# Side-chain swaps in a minibinder against LprC

The surface this binder covers on the Mycobacterium lipoprotein LprC is a stretch of β-sheet bordered by helix and loops. It mixes aliphatic and aromatic side chains with polar and charged ones.

Target sequence: MTTDILAKTVGADPLDIQSTFVGAICRWQAANPAGLIDITRFWFEQGSLANERKVAEGLKYQIESRSIAGVQSIVMRPNDPNGSCGVASDAAGVVGWWVNPQAPGIDACAQAIKLMELTLSTNS

Starting minibinder, 65 residues: DEYIEKVTILDALKLSEDIYSFILRVEYKDKDTGERSTVVYLADFREVDGKLEKIMLIPLGSLSN

A model of the two together, with the target as the first chain:
């Protein structure tokens, strides 16, 4: 995933994106006119979609099963005021995207799903 | 029955004036079996009156054994 593609997906200027890499975690802070968006990707080869679902269920998040780019996935909503949304897919362990807007007005699930579509399609 | 054995702060940043965000690695151990598991969280807190109040705990991946 490049900064340019990520910026287009979330409506940000690629020059206004900060990124950090922490092991299997990639993290971006993107400035959108609606506000800051905190974006996180994880890829755990020894993880699983089942374990991800279990943890999200324990946190009592709203969970929806979905196929993304032909891959079994879940959409996770913590139902916070800004509408944060995560997606996890059963690909080489587990791959996930979280979009955590810091202000309302962003369709975070649409952005997280699009990021996952690009990830699963581009890395084929 | 699991308990937290260790918490490691992998990353910390200030998202806004009153919001702090952490990436935490939390290692759990089962009291009965001794089996260990690890969950990595994104943990957001709001500072209210000098104290951090948890807003959100997001699982970023988990590993068993």
């Amino acid at each position: 995933m490049t900064t340019d593609i990520l910026a287009k997906t979330v409506g940000a200027d690629p020059l206004d994106i900060q990124s950090t890499f922490v092991g299997a975690i990639c993290r971006w802070q993107a400035a959108n006119p609606a506000g800051l968006i905190d974006i996180t990707r994880f890829w755990f080869e020894q993880g699983s979609l089942a374990n991800e679902r279990k943890v999200a269920e324990g946190l009592k998040y709203q969970i929806e099963s979905r196929s993304i780019a032909g891959v079994q996935s879940i959409v996770m909503r913590p139902n916070d005021p800004n509408g944060s949304c995560g997606v996890a897919s059963d690909a080489a362990g587990v791959v996930g995207w979280w979009v955590n807007p810091q202000a309302p007005g962003i369709d975070a699930c649409a952005q997280a799903i699009k990021l996952m579509e690009l990830t699963l399609s581009t890395n084929s | 029955d699991e308990y937290i054995e260790k918490v490691t702060i992998l990353d910390a940043l200030k998202l806004s004036e009153d919001i702090y965000s952490f990436i935490l690695r939390v290692e759990y151990k089962d009291k009965d079996t001794g089996e260990r598991s690890t969950v990595v969280y994104l943990a957001d807190f709001r500072e209210v009156d000098g104290k951090l109040e948890k807003i959100m705990l997001i699982p970023l991946g988990s590993l068993s054994n």

Every structure here is predicted, and every verdict on binding is computed from those structures rather than measured. Each candidate is made from the running best, initially the starting design, and compared with it.

## D11F

Does D11F impair predicted binding to LprC?

Result: Yes, severely. Binder Asp11 lies against target Val22 and forms a salt bridge with target Arg27. Phenylalanine cannot make that bridge, but the candidate has no reliable placement on the target, so the cause remains uncertain.

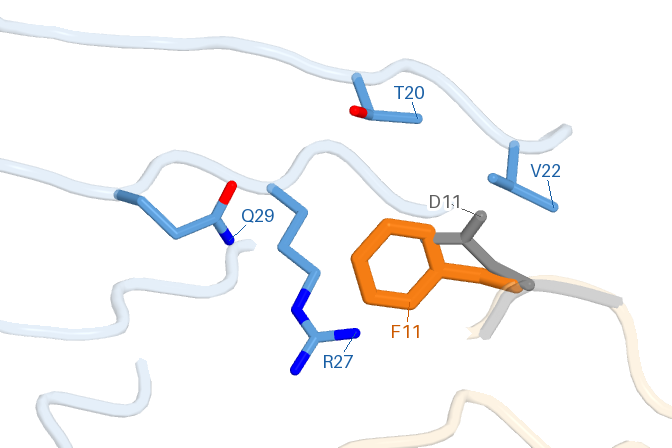
D11F laid onto the earlier pose, with the old side chain gray, the new one orange, and target Thr20, Val22, Arg27 and Gln29 blue. Dashes in these pictures mark polar contacts in a single prediction; the text follows the consensus of the predictions, so the two can differ.

## L15G/I58M/L60I

How does L15G/I58M/L60I affect binding?

Result: Unfavourably; modelled binding suffers greatly. In the running best, binder Leu15 meets target Asp38, binder Ile58 meets target Trp98, and binder Leu60 nestles among target Ile25, Thr40, Phe42 and Trp98. No convincing complex emerges after the swaps. Glycine may loosen the first strand, or the reshaped side chains may fit poorly.

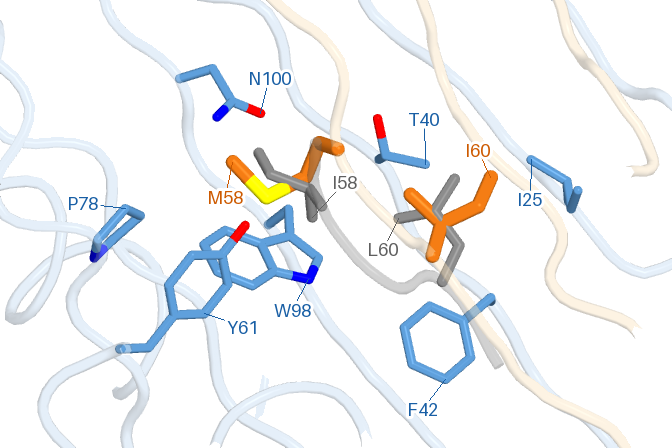
L60I and I58M with target Ile25, Thr40, Phe42 and Trp98.

## L15A/S21R/L57I

Does L15A/S21R/L57I improve binding?

Result: No, it makes predicted binding much worse. Beforehand, binder Leu15 touches target Asp38, binder Ser21 hydrogen-bonds to target Arg27, and the backbone of binder Leu57 bonds to target Tyr61. An arginine facing Arg27 could be repelled, but the candidate's position is uncertain and no swap is tested separately.

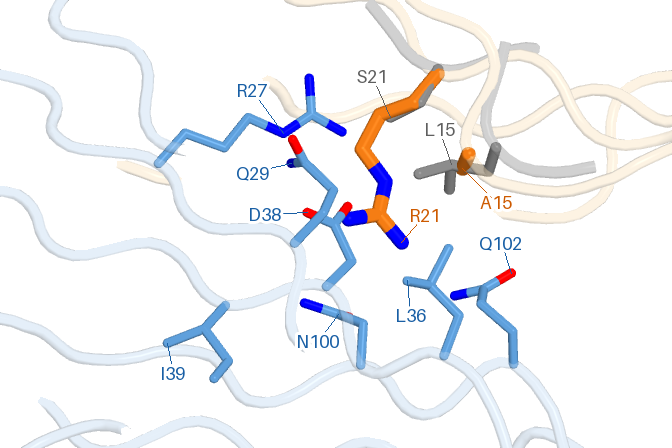
L15A and S21R laid onto the earlier pose, near target Arg27, Gln29 and Asp38.

## L13W

Does the L13W candidate represent an improvement?

Result: No, a predicted regression. Binder Leu13 rests against target Arg27. Tryptophan keeps that contact and reaches target Thr20 and Gln29, while binder Leu15 loses target Asp38. The bulky ring may crowd this patch, so touching more residues need not mean fitting better.

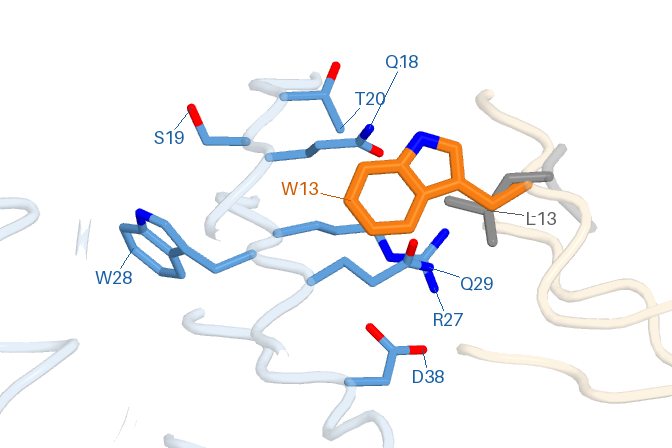
L13W among target Thr20, Arg27, Gln29 and Asp38.

## L13Q

Does L13Q impair binding?

Result: No; computed binding is left essentially intact. Binder Gln13 still lies against target Arg27 and adds a hydrogen bond to target Thr20, which perhaps offsets the loss of leucine's nonpolar surface. The starting design remains the running best.

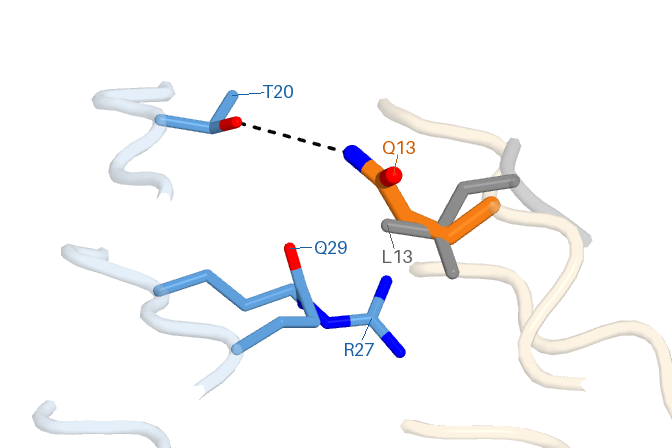
L13Q beside target Thr20, Arg27 and Gln29.

## L42A

What is the effect of L42A on binding?

Result: Neutral; predicted binding is about the same. Binder Leu42 only grazes target Arg27, Asp38 and Thr40, so trimming it probably costs little. Elsewhere, binder Ile58 and Pro59 gain packing with target Asn100 and Trp98 respectively, while binder Asp11 loses its salt bridge and binder Ile23 leaves target Ile25. The swap is not kept.

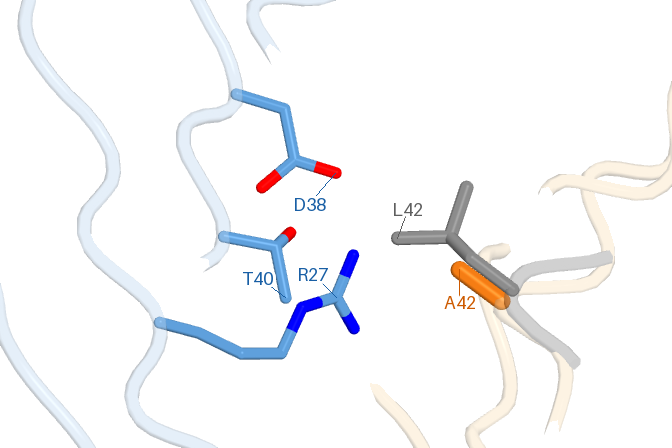
L42A near target Arg27, Asp38 and Thr40.

## D11F/L13Q/V40F

Does D11F/L13Q/V40F improve binding?

Result: Yes, in the prediction, and it becomes the running best. Binder Phe11 gives up the salt bridge and lies on target Thr20 and Val22. Binder Gln13 hydrogen-bonds to target Gln29, and binder Phe40 brings a larger surface to target Ile25 and Phe44, valine's former partners. Binder Ser62 also gains hydrogen bonds to target Glu52 and binder Pro59 settles against target Trp98, though binder Leu15 loses target Asp38.

Alone, D11F is very harmful and L13Q neutral, so context matters. Phe40 may support the new arrangement, but V40F is not tested by itself.

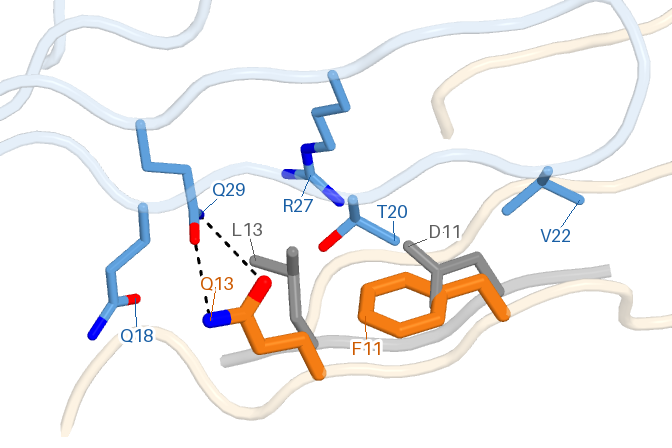
D11F and L13Q with target Thr20, Val22, Arg27 and Gln29.

## I23V/F40M/Y41F

Is the I23V/F40M/Y41F candidate an improvement?

Result: No, a large computed regression. In the running best, binder Ile23 and Phe40 together cover target Val22, Ile25 and Phe44, while binder Tyr41 brushes target Val55 and Leu59. The candidate cannot be placed with confidence. Shortening one side chain and removing another's ring may thin the cover over this hydrophobic patch.

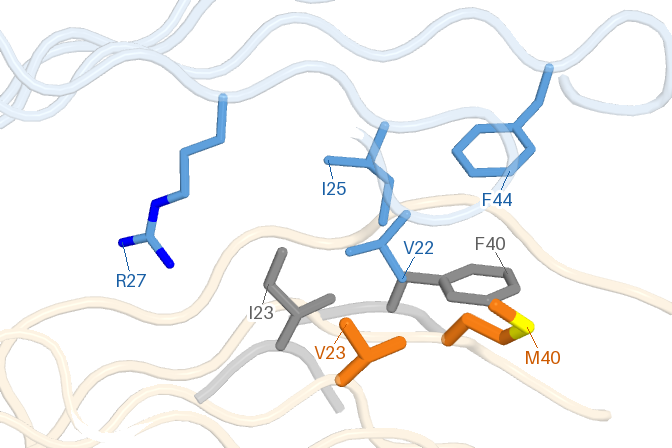
I23V and F40M near target Val22, Ile25, Arg27 and Phe44.

## I58V

Does I58V impair binding?

Result: Yes, modelled binding is impaired. Binder Val58 retains isoleucine's contact with target Trp98 and adds target Tyr61, and binder Leu15 reaches target Gln29. However, binder Met56 loses target Pro78, and binder Ser62 loses its side-chain hydrogen bond to target Glu52. The smaller residue may shift how the fourth strand sits.

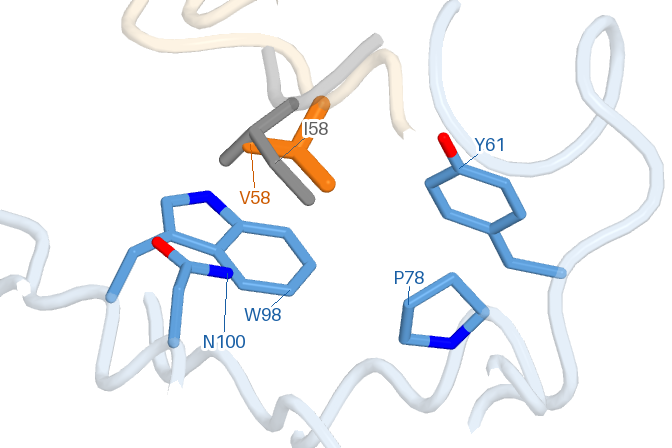
I58V among target Tyr61, Pro78, Trp98 and Asn100.

## D1S

How does D1S affect binding?

Result: Favourably; predicted binding improves, and the swap joins the running best. It removes a negative charge from the binder's N-terminal loop. Neither aspartate nor serine has a lasting contact with the target, so the contacts do not explain the gain.

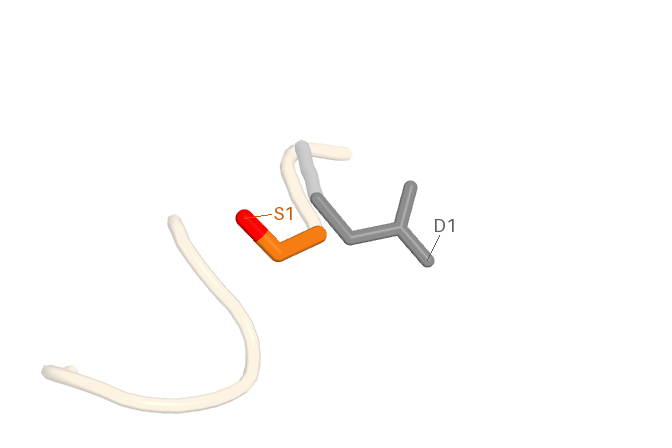
D1S, with no target residue close enough to draw.

## S21L/L57A/L63K

Does S21L/L57A/L63K improve binding?

Result: No, binding is expected to be far worse. Leucine cannot reproduce the hydrogen bond from binder Ser21 to target Arg27. Alanine shortens binder Leu57, which leans on target Leu59, and lysine brings charge to where binder Leu63 meets target Phe44 and Gln46. Any of these could matter, and there is no dependable complex to inspect.

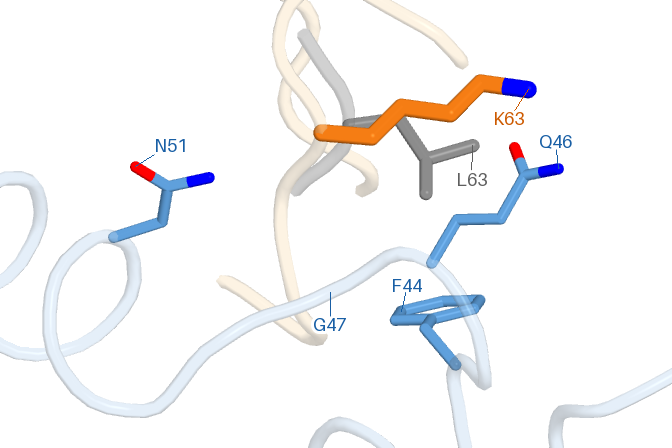
L63K near target Phe44, Gln46, Gly47 and Asn51.

## L42V/L60R/S62N

Does L42V/L60R/S62N represent an improvement?

Result: No, a steep predicted regression, with no trustworthy bound arrangement. Binder Leu42 is peripheral, whereas binder Leu60 occupies a largely hydrophobic site and binder Ser62 bonds to target Glu52. Burying arginine beside target Phe42 and Trp98 is a plausible cause, although the other swaps may contribute.

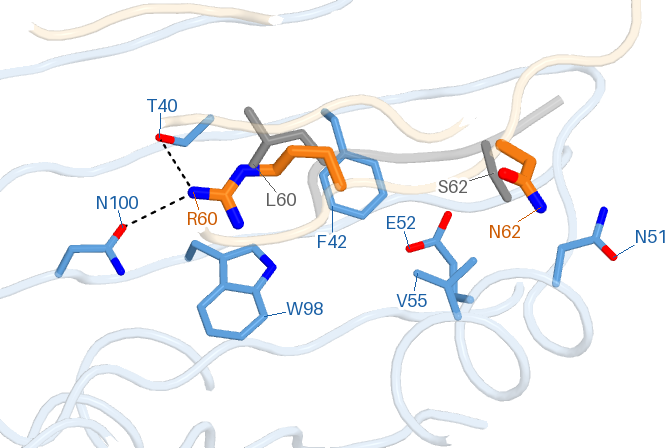
L60R and S62N with target Thr40, Phe42, Glu52 and Trp98.

## D32E/L63F/S64K

Does D32E/L63F/S64K impair binding?

Result: No, it improves modelled binding, and all three swaps carry forward. Binder Phe63 meets target Phe44 and Gln46 as leucine does, perhaps with better ring-to-ring packing. Binder residue 32 has no steady target contact in either form. Binder Ser64 skims target Asn51, whereas its lysine replacement approaches the like-charged target Lys54. The gain belongs to the combination, possibly despite that repulsion.

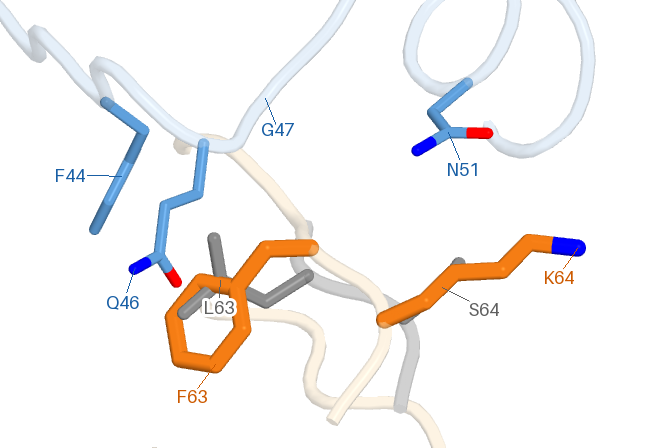
L63F and S64K beside target Phe44, Gln46, Gly47 and Asn51.

## P59A

What does P59A do to binding?

Result: The effect is very unfavourable in the prediction. Binder Pro59 fits against target Val55, Leu59 and Trp98. Alanine keeps the backbone hydrogen bond to Trp98 and adds one to target Tyr61, but loses the packing. Binder Met56 also leaves target Pro78 and Asp80, and binder Leu57 leaves target Leu59. New contacts elsewhere do not compensate, suggesting that proline both fills this site and shapes the strand.

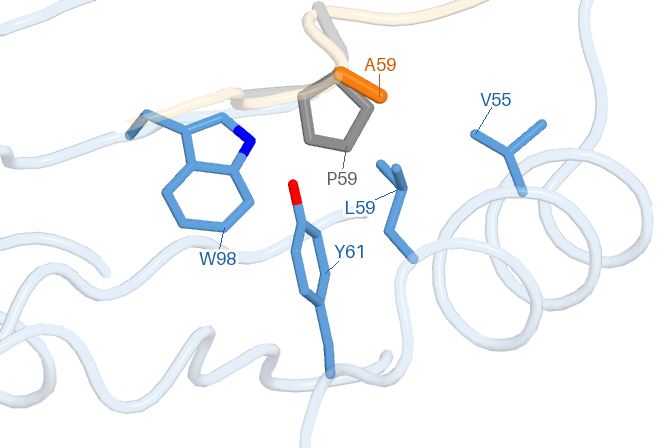
P59A among target Val55, Leu59, Tyr61 and Trp98.

## L57V/I58L/S62P

Does L57V/I58L/S62P improve binding?

Result: No, computed binding is much worse, and the binder's placement is unresolved. Proline lacks serine's hydroxyl and backbone NH, so it could break the bonds from binder Ser62 to target Glu52. The other swaps may disturb binder Leu57 against target Leu59, and binder Ile58 against target Trp98 and Asn100.

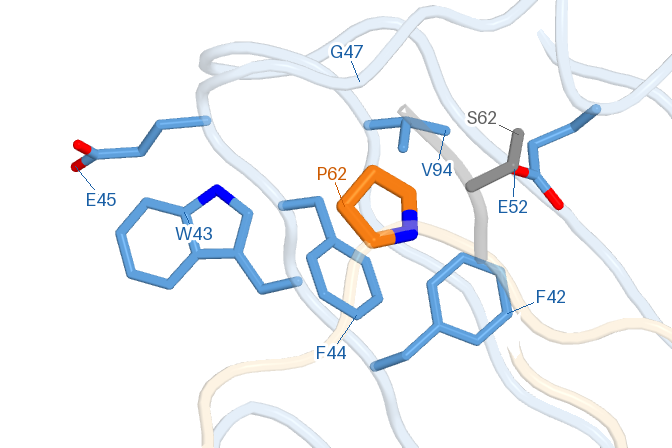
S62P laid onto the earlier pose, near target Phe42, Phe44 and Glu52.

## L42K

Is the L42K candidate an improvement?

Result: No, a major predicted regression. Binder Leu42 makes only glancing contact with target Arg27, Thr40 and Asn100. Lysine forms a salt bridge with target Asp38 but also comes close to the positive Arg27. Since alanine is tolerated here in the starting design, repulsion or the cost of burying a charge seems likelier than a need for leucine.

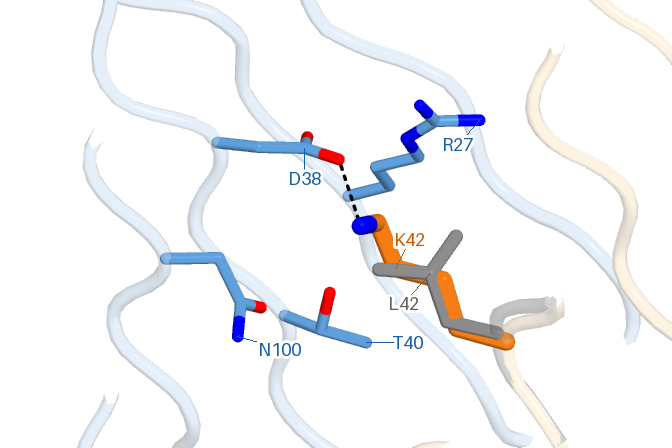
L42K with target Arg27, Asp38, Thr40 and Asn100.

## What LprC wants from a binder

The best design overall carries D1S/D11F/L13Q/D32E/V40F/L63F/S64K and is predicted to bind far better than the start, with a confidently modelled interface.

Final sequence: SEYIEKVTILFAQKLSEDIYSFILRVEYKDKETGERSTVFYLADFREVDGKLEKIMLIPLGSFKN

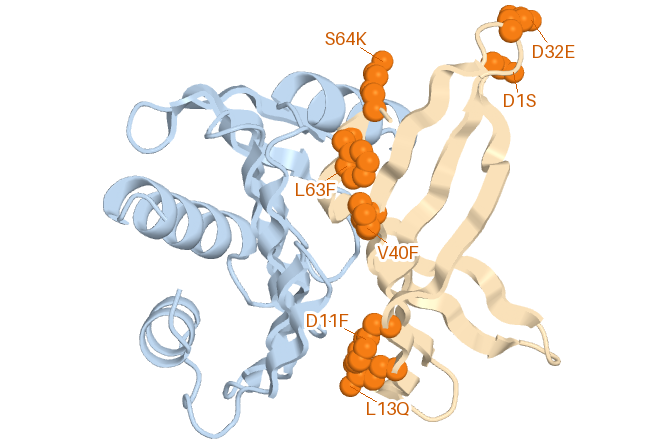
The final complex, with the target pale blue, the binder pale orange, and side chains that differ from the start as orange spheres.

The predictions favour a closely fitted, mostly hydrophobic fourth strand on the binder. Single swaps support keeping binder Ile58 against target Trp98, and binder Pro59 against target Val55, Leu59 and Trp98. Contacts and combined swaps also point to binder Leu60 beside target Phe42, binder Ser62 bonding to target Glu52, and aromatic rings at binder positions 40 and 63 around target Phe44.

Near target Arg27 and Gln29, the favoured design offers neutral hydrogen-bonding side chains, binder Ser21 and Gln13. Binder Phe11 is favoured only in combination with other swaps. The predictions argue against a bulky ring at binder position 13, smaller residues at 58 or 59, and positive charge at 42. Less directly, they also warn against arginine at 21 or 60 and proline at 62.